Designing a minibinder for a ribonuclease P protein

The target was the ribonuclease P protein component from Candidatus Absconditabacteria.

Target sequence: MLKKRYKLTGKDINFLFKKQNIVHGKYFSFFWFYQYPNRKYNQFAFQVPLKLSKKATTRNFIKRQLFEYIKKKQYEKKTFNGGYYKVFIVFNKKTIAFLKENVESEQKKLIKEQILDFFAFSFNNLNKFLGKR

Starting binder sequence: SLEIELDSTLSETQKFIFQMLLFLIELVREEGPGVSRKKREDIVNDQTERIEDKKVKNLIYKLFMALAPQVEGKSRDERVRIVHEAVVKNYPQ

Here is the predicted structure of the unmutated complex.
């Protein structure tokens, strides 16, 4: 599991919303800002919407899969053109629609496969944008 | 986006300071005309309280308190130019 220090706080998320630096990926949108000076790591947070599932256990399962993917890829330690960032990740409306059948039928293996595929694809958009900075 | 048009030759720290100053100035503008010095102090202290680098934190405070009244009433392009010049001058690479 990704350690707490690599996760954003509520204050971070509010700041990112106000700042409105956004990269629109196909399945996710990324609110971003430069990391504090001297902090040599990225920080992440996800919003898993109630529209996707009203069951907290399902939303927590999805969030866990996404954080475990970040940890597996070591994205908390990755530089983007020598820099580190704060990134808040939000599901696009169509992503909710694509996942809904598997979520409603509680097909955990299919949910995991689908969400990680969508995230990996969309993260490439973020990586490309931040790498050019 | 504004970040895409920023001077890509700035260091990471210069970019952080630059973008924080622009954000703080926008917060003051949202308060409307005639914002008091005390209110500006409250805004910058609240938004920078978690910055760990004391030199960066103090510089943001100093530049914001000087620049916010200076850029009042100026166009967005002019405000960006003034802030950019201040960052390069006061935090050189």
């Amino acid at each position: 599991m990704l350690k707490k220090r690599y996760k954003l706080t509520g204050k971070d998320i509010n700041f990112l919303f106000k700042k409105q630096n956004i990269v629109h990926g196909k399945y996710f949108s990324f609110f971003w800002f430069y990391q504090y000076p001297n902090r040599k790591y990225n920080q992440f947070a996800f919003q898993v919407p109630l529209k996707l599932s009203k069951k907290a256990t399902t939303r927590n399962f999805i969030k866990r899969q996404l954080f475990e993917y970040i940890k597996k890829k070591q994205y908390e330690k990755k530089t983007f053109n020598g820099g580190y960032y704060k990134v808040f990740i939000v599901f696009n409306k169509k992503t909710i629609a694509f996942l809904k059948e598997n979520v409603e039928s509680e097909q955990k293996k299919l949910i995991k496969e689908q969400i990680l595929d969508f995230f990996a694809f969309s993260f490439n958009n973020l990586n490309k944008f931040l790498g050019k900075r | 986006s504004l970040e895409i048009e920023l001077d890509s030759t700035l260091s990471e720290t210069q970019k952080f300071i630059f973008q924080m100053l622009l954000f703080l100035i926008e917060l003051v503008r949202e308060e409307g005309p005639g914002v008091s010095r005390k209110k500006r102090e409250d805004i910058v202290n609240d938004q920078t309280e978690r910055i760990e680098d004391k030199k960066v934190k103090n510089l943001i405070y100093k530049l914001f308190m000087a620049l916010a009244p200076q850029v009042e009433g100026k166009s967005r392009d002019e405000r960006v130019r003034i802030v950019h010049e201040a960052v390069v001058k006061n935090y050189p690479q």

All structures and binding outcomes described here were computed, not measured.

We began with Q19R, which sharply decreased predicted affinity. In the starting design, our initial reference, binder Q19 on helix 2 hydrogen-bonded to target K19 and lay against target F33 and Y34. With arginine, the complex could not be modelled reliably. A longer, positive side chain beside a lysine was probably a poor substitute for a neutral hydrogen-bonding partner.

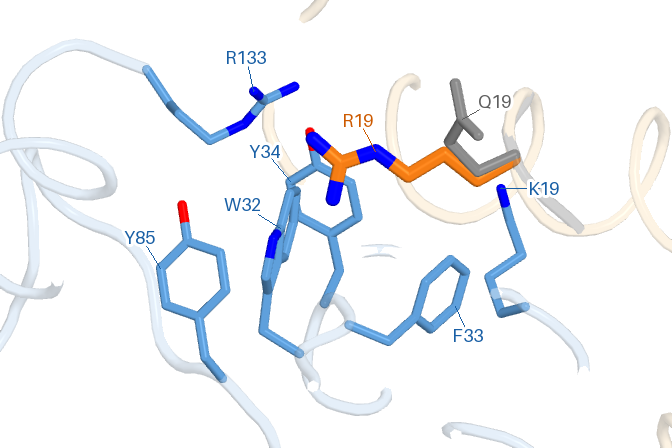
Q19R overlaid on the reference pose near target K19, F33 and Y34, with the old side chain gray, the new one orange and target residues blue. Throughout, dashed lines are the polar contacts of just the one model drawn; only those that persist from model to model count as bonds in the text.

The next candidate, E12P+R50D, brought a large increase in predicted affinity and became the reference. On helix 2, proline gave up the glutamate's contact with target G83. In a binder loop, R50 had bonded to target D12 and Y36, but had also sat near the positive K11 and K86. Aspartate instead formed a salt bridge with K11 and still rested on Y36, while binder D46 gained a backbone hydrogen bond to K11. The charge reversal plausibly suited this basic patch, though neither mutation was tested alone.

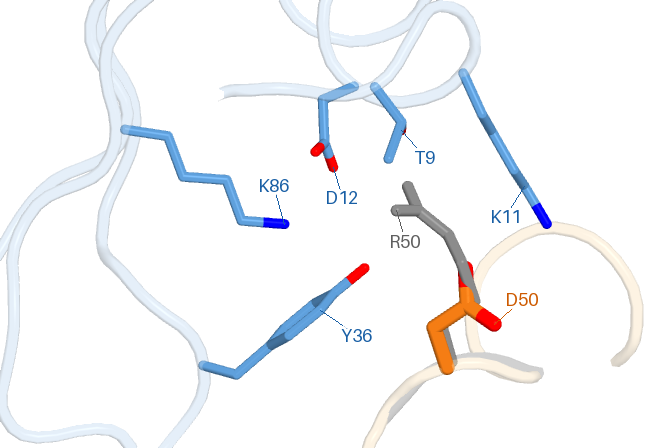
R50D beside target K11, D12, Y36 and K86.

With F23Q+E49S, predicted affinity decreased. Binder F23, on helix 2, had covered target F15, K18 and K19, and glutamine lost K18. On helix 3, serine reduced a salt bridge with target K11 to a hydrogen bond. Either loss could have outweighed the gains elsewhere, which included a salt bridge from binder E3 to target K19.

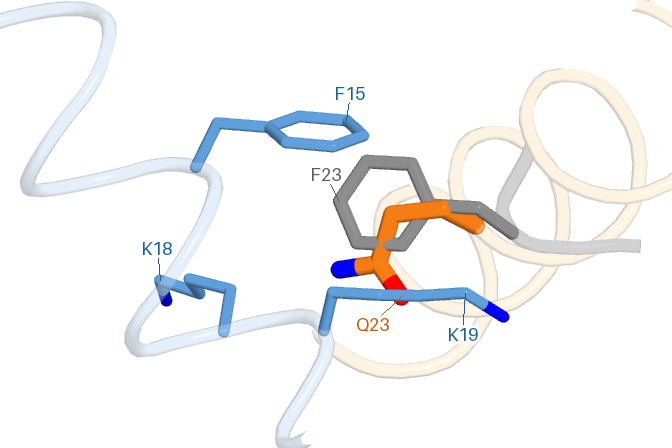
F23Q with target F15, K18 and K19.

P12M increased predicted affinity and was carried forward into the reference. Proline had made no lasting contact with the target, whereas methionine reached target Y34 and G83. Its flexible, nonpolar chain probably fitted well against the ring and the exposed glycine, even though binder K15 now lay near the similarly charged target R133.

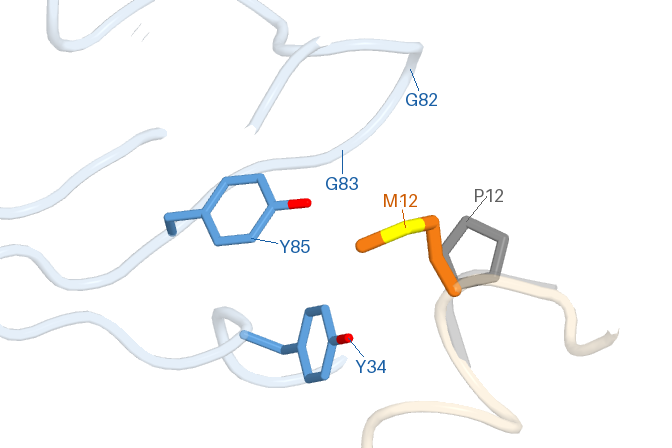
P12M among target Y34, G82, G83 and Y85.

Then came K15W, and predicted affinity fell steeply. Like the lysine, tryptophan on helix 2 leaned on target Y34, and it removed the charge near target R133. But binder D7 and Q19 lost their contacts with Y34, and binder M12 left target G83. The bulky ring seems to have displaced its neighbors.

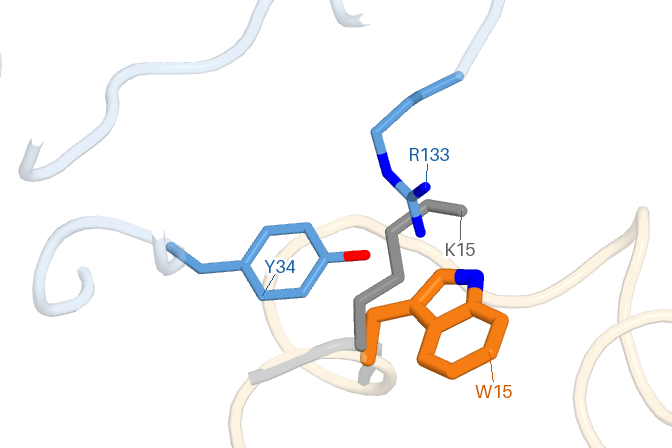
K15W next to target Y34 and R133.

F23V lowered predicted affinity. Valine still touched target F15 and K19 but, like glutamine earlier, missed K18. Being nonpolar was apparently not enough without the reach of the ring.

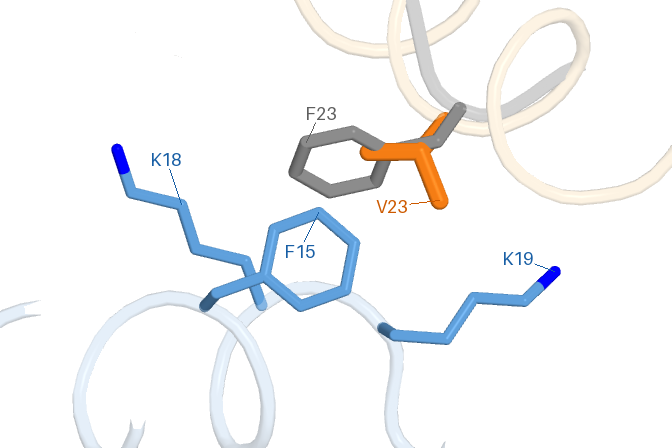
F23V facing target F15, K18 and K19.

For M12K+V56I, the result was a decrease in predicted affinity. Lysine traded methionine's packing against target Y34 and G83 for a hydrogen bond to the backbone of target R133. On helix 4, isoleucine met target P37 just as valine had. The lost packing was the likelier cause, although the pair was not separated.

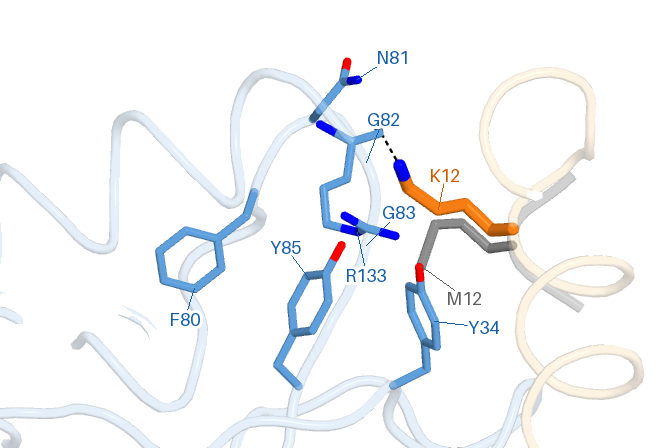
M12K near target Y34, G83 and R133.

M20L left predicted affinity essentially unchanged, so the reference stayed. Methionine on helix 2 had touched target F15 and F33, and leucine kept only F15. Reaching F33 from here appeared dispensable, perhaps because binder F16 and Q19 also covered it.

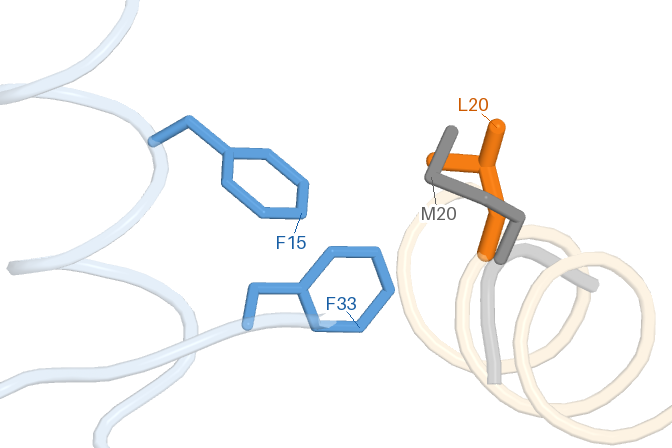
M20L beside target F15 and F33.

K15Y produced a large drop in predicted affinity. Lysine had lain along target Y34, but tyrosine yielded no dependable model of the complex, so its contacts could not be read. Taken with tryptophan, this suggested that the position accommodated a slim, flexible chain better than a ring.

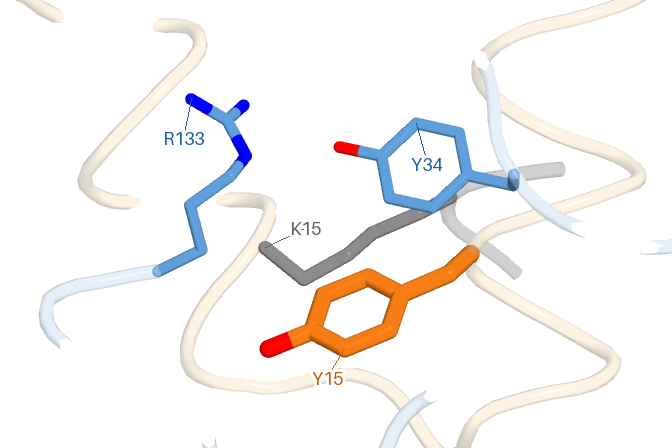
K15Y with target Y34 and R133.

When we turned to L2E, predicted affinity decreased. Neither residue at this helix 1 position made a sustained contact with the target. Binder D7, however, lost its hydrogen bond to target Y34 and its salt bridge with target R133, whose backbone bonded to binder K15 instead. The effect was presumably indirect, perhaps through a shift of helix 1.

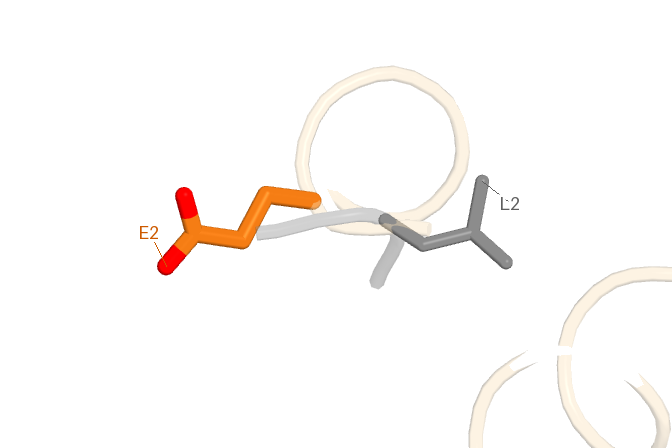
L2E, with no target residue close enough to be drawn.

Predicted affinity decreased greatly with D7L+M12A. Leucine on helix 1 could make neither of the aspartate's polar bonds and only grazed target Y34 and R133, while alanine fell short of target Y34 and G83. Farther away, binder E52 replaced D53 as the partner of target N38. Both mutations stripped contacts from around Y34, so the cost could not be assigned to either alone.

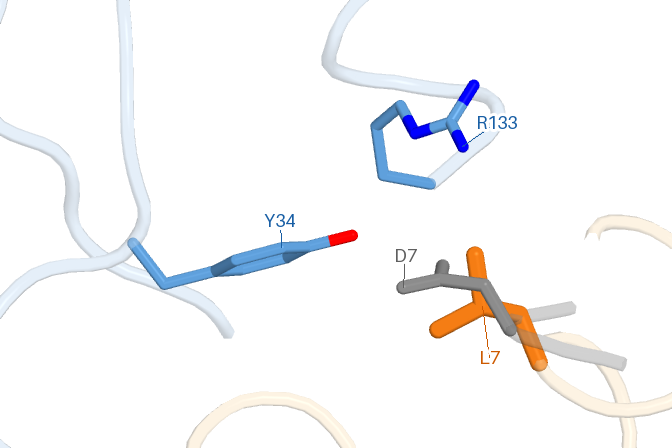
D7L near target Y34 and R133.

L27E+D53E made no real difference to predicted affinity and was not kept. On helix 2, a glancing contact with target K18 became a salt bridge. In the loop, glutamate preserved the hydrogen bond to target N38 but lost the packing against it. The changes may have cancelled, or each may have mattered little, since exposed salt bridges compete with water.

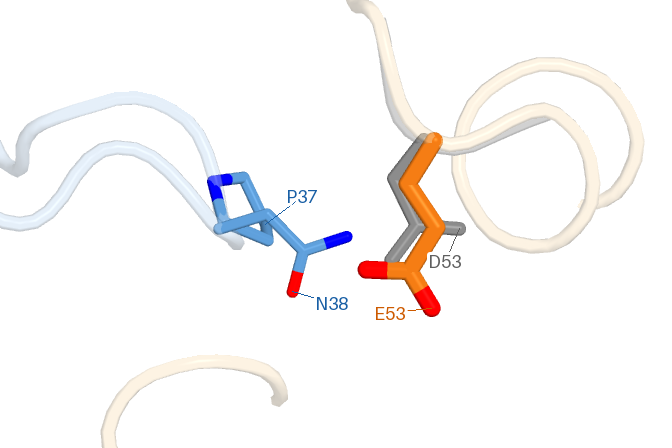
D53E beside target P37 and N38.

F16R cut predicted affinity sharply. Binder F16, on helix 2, had nestled along the target stretch from F33 to P37, and arginine left the binder without a trustworthy pose. A charged group was probably ill suited to this largely aromatic surface.

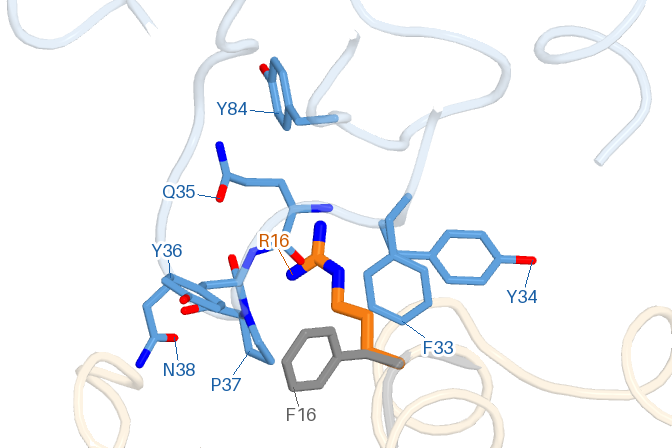
F16R overlaid on the reference pose along target F33 to N38.

After V56A, predicted affinity held about level, and the reference was retained. Alanine only brushed target P37, where valine had sat firmly, but binder D53 picked up a contact with that proline and may have compensated.

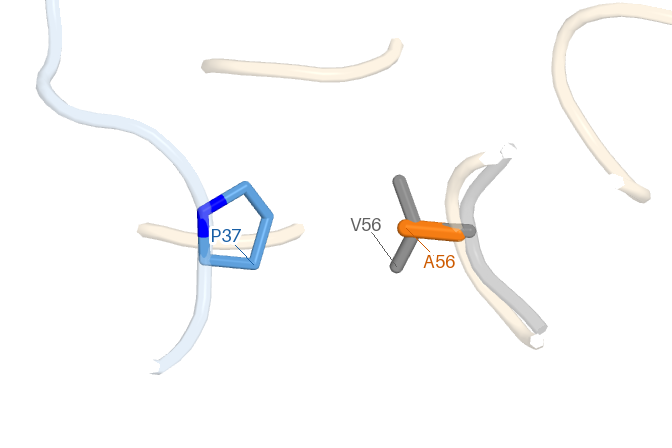
V56A opposite target P37.

The candidate F16Y showed a decrease in predicted affinity. Tyrosine touched the same target residues, F33 through P37, so the contacts did not explain the result. One possibility was that its hydroxyl was partly buried without a hydrogen-bonding partner.

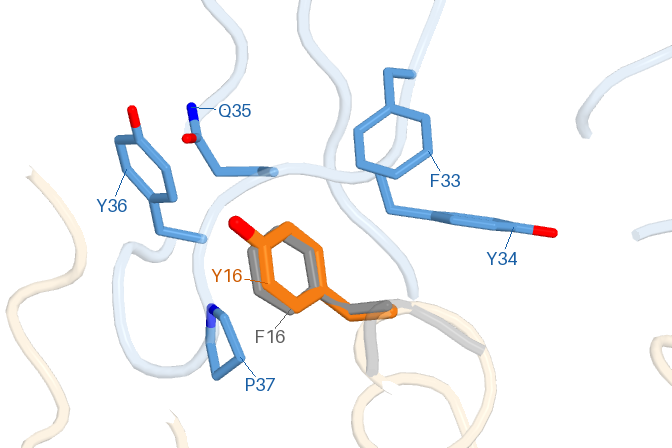
F16Y against target F33, Y34, Q35, Y36 and P37.

With F23I, the decrease in predicted affinity was large. Isoleucine kept target F15 and K19 and added F33, but missed K18, as every replacement here had. Binder D7 also lost its bonds to target Y34 and R133. That wider disturbance may explain why isoleucine fared worse than valine.

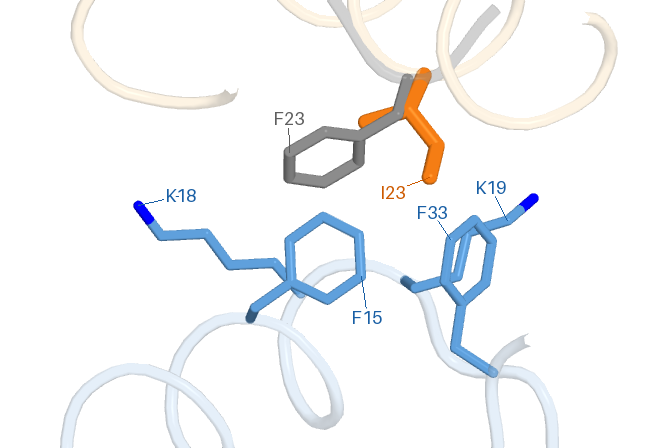
F23I among target F15, K18, K19 and F33.

I51F+E52R reduced predicted affinity. In the binder loop, phenylalanine rested on target Y36 as isoleucine had, but binder D50 lost its contact with that ring. Arginine replaced a salt bridge to target R39 with a meeting of positive charges. Repulsion and crowding could both have contributed.

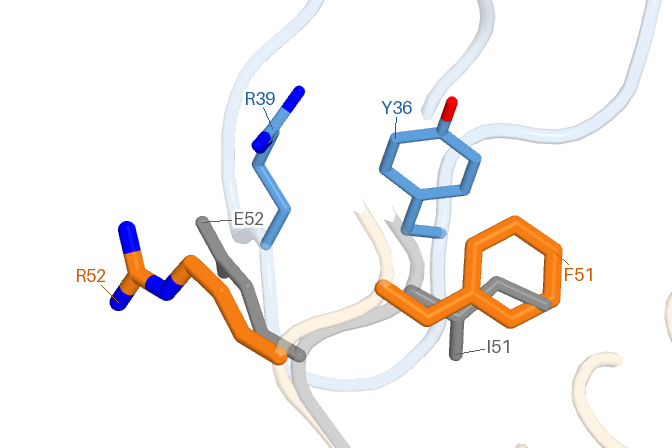
I51F+E52R with target Y36 and R39.

The best design was therefore the reference established by P12M. It differed from the start by E12M+R50D, with much higher predicted affinity and a confidently modelled interface. In this model, binder D50 lay against target Y36, while the salt bridges to target K11 came from binder D46 and E49.

Final binder sequence: SLEIELDSTLSMTQKFIFQMLLFLIELVREEGPGVSRKKREDIVNDQTEDIEDKKVKNLIYKLFMALAPQVEGKSRDERVRIVHEAVVKNYPQ

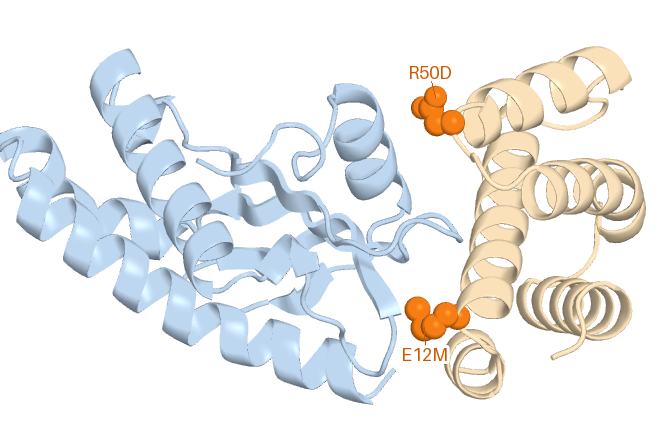
The whole final complex, with the target pale blue, the binder pale orange and side chains that differ from the start as orange spheres.

So what did this target want? The predictions favored a binder whose helix 2 presented phenylalanine at 16 to target F33 through P37, phenylalanine at 23 to target F15, K18 and K19, and neutral glutamine at 19 to target K19. Around target Y34, they favored methionine at binder position 12, lysine over aromatic rings at 15, and preserving the polar bonds of binder D7.

Acidic side chains at binder positions 49, 50 and 52 appeared to suit the region around target K11 and R39, though that evidence came from paired mutations. Binder position 20 tolerated leucine, and 56 tolerated alanine. The predictions argued against arginine at binder positions 16 and 19, and probably 52, against even an added hydroxyl at 16, and against smaller side chains at 23.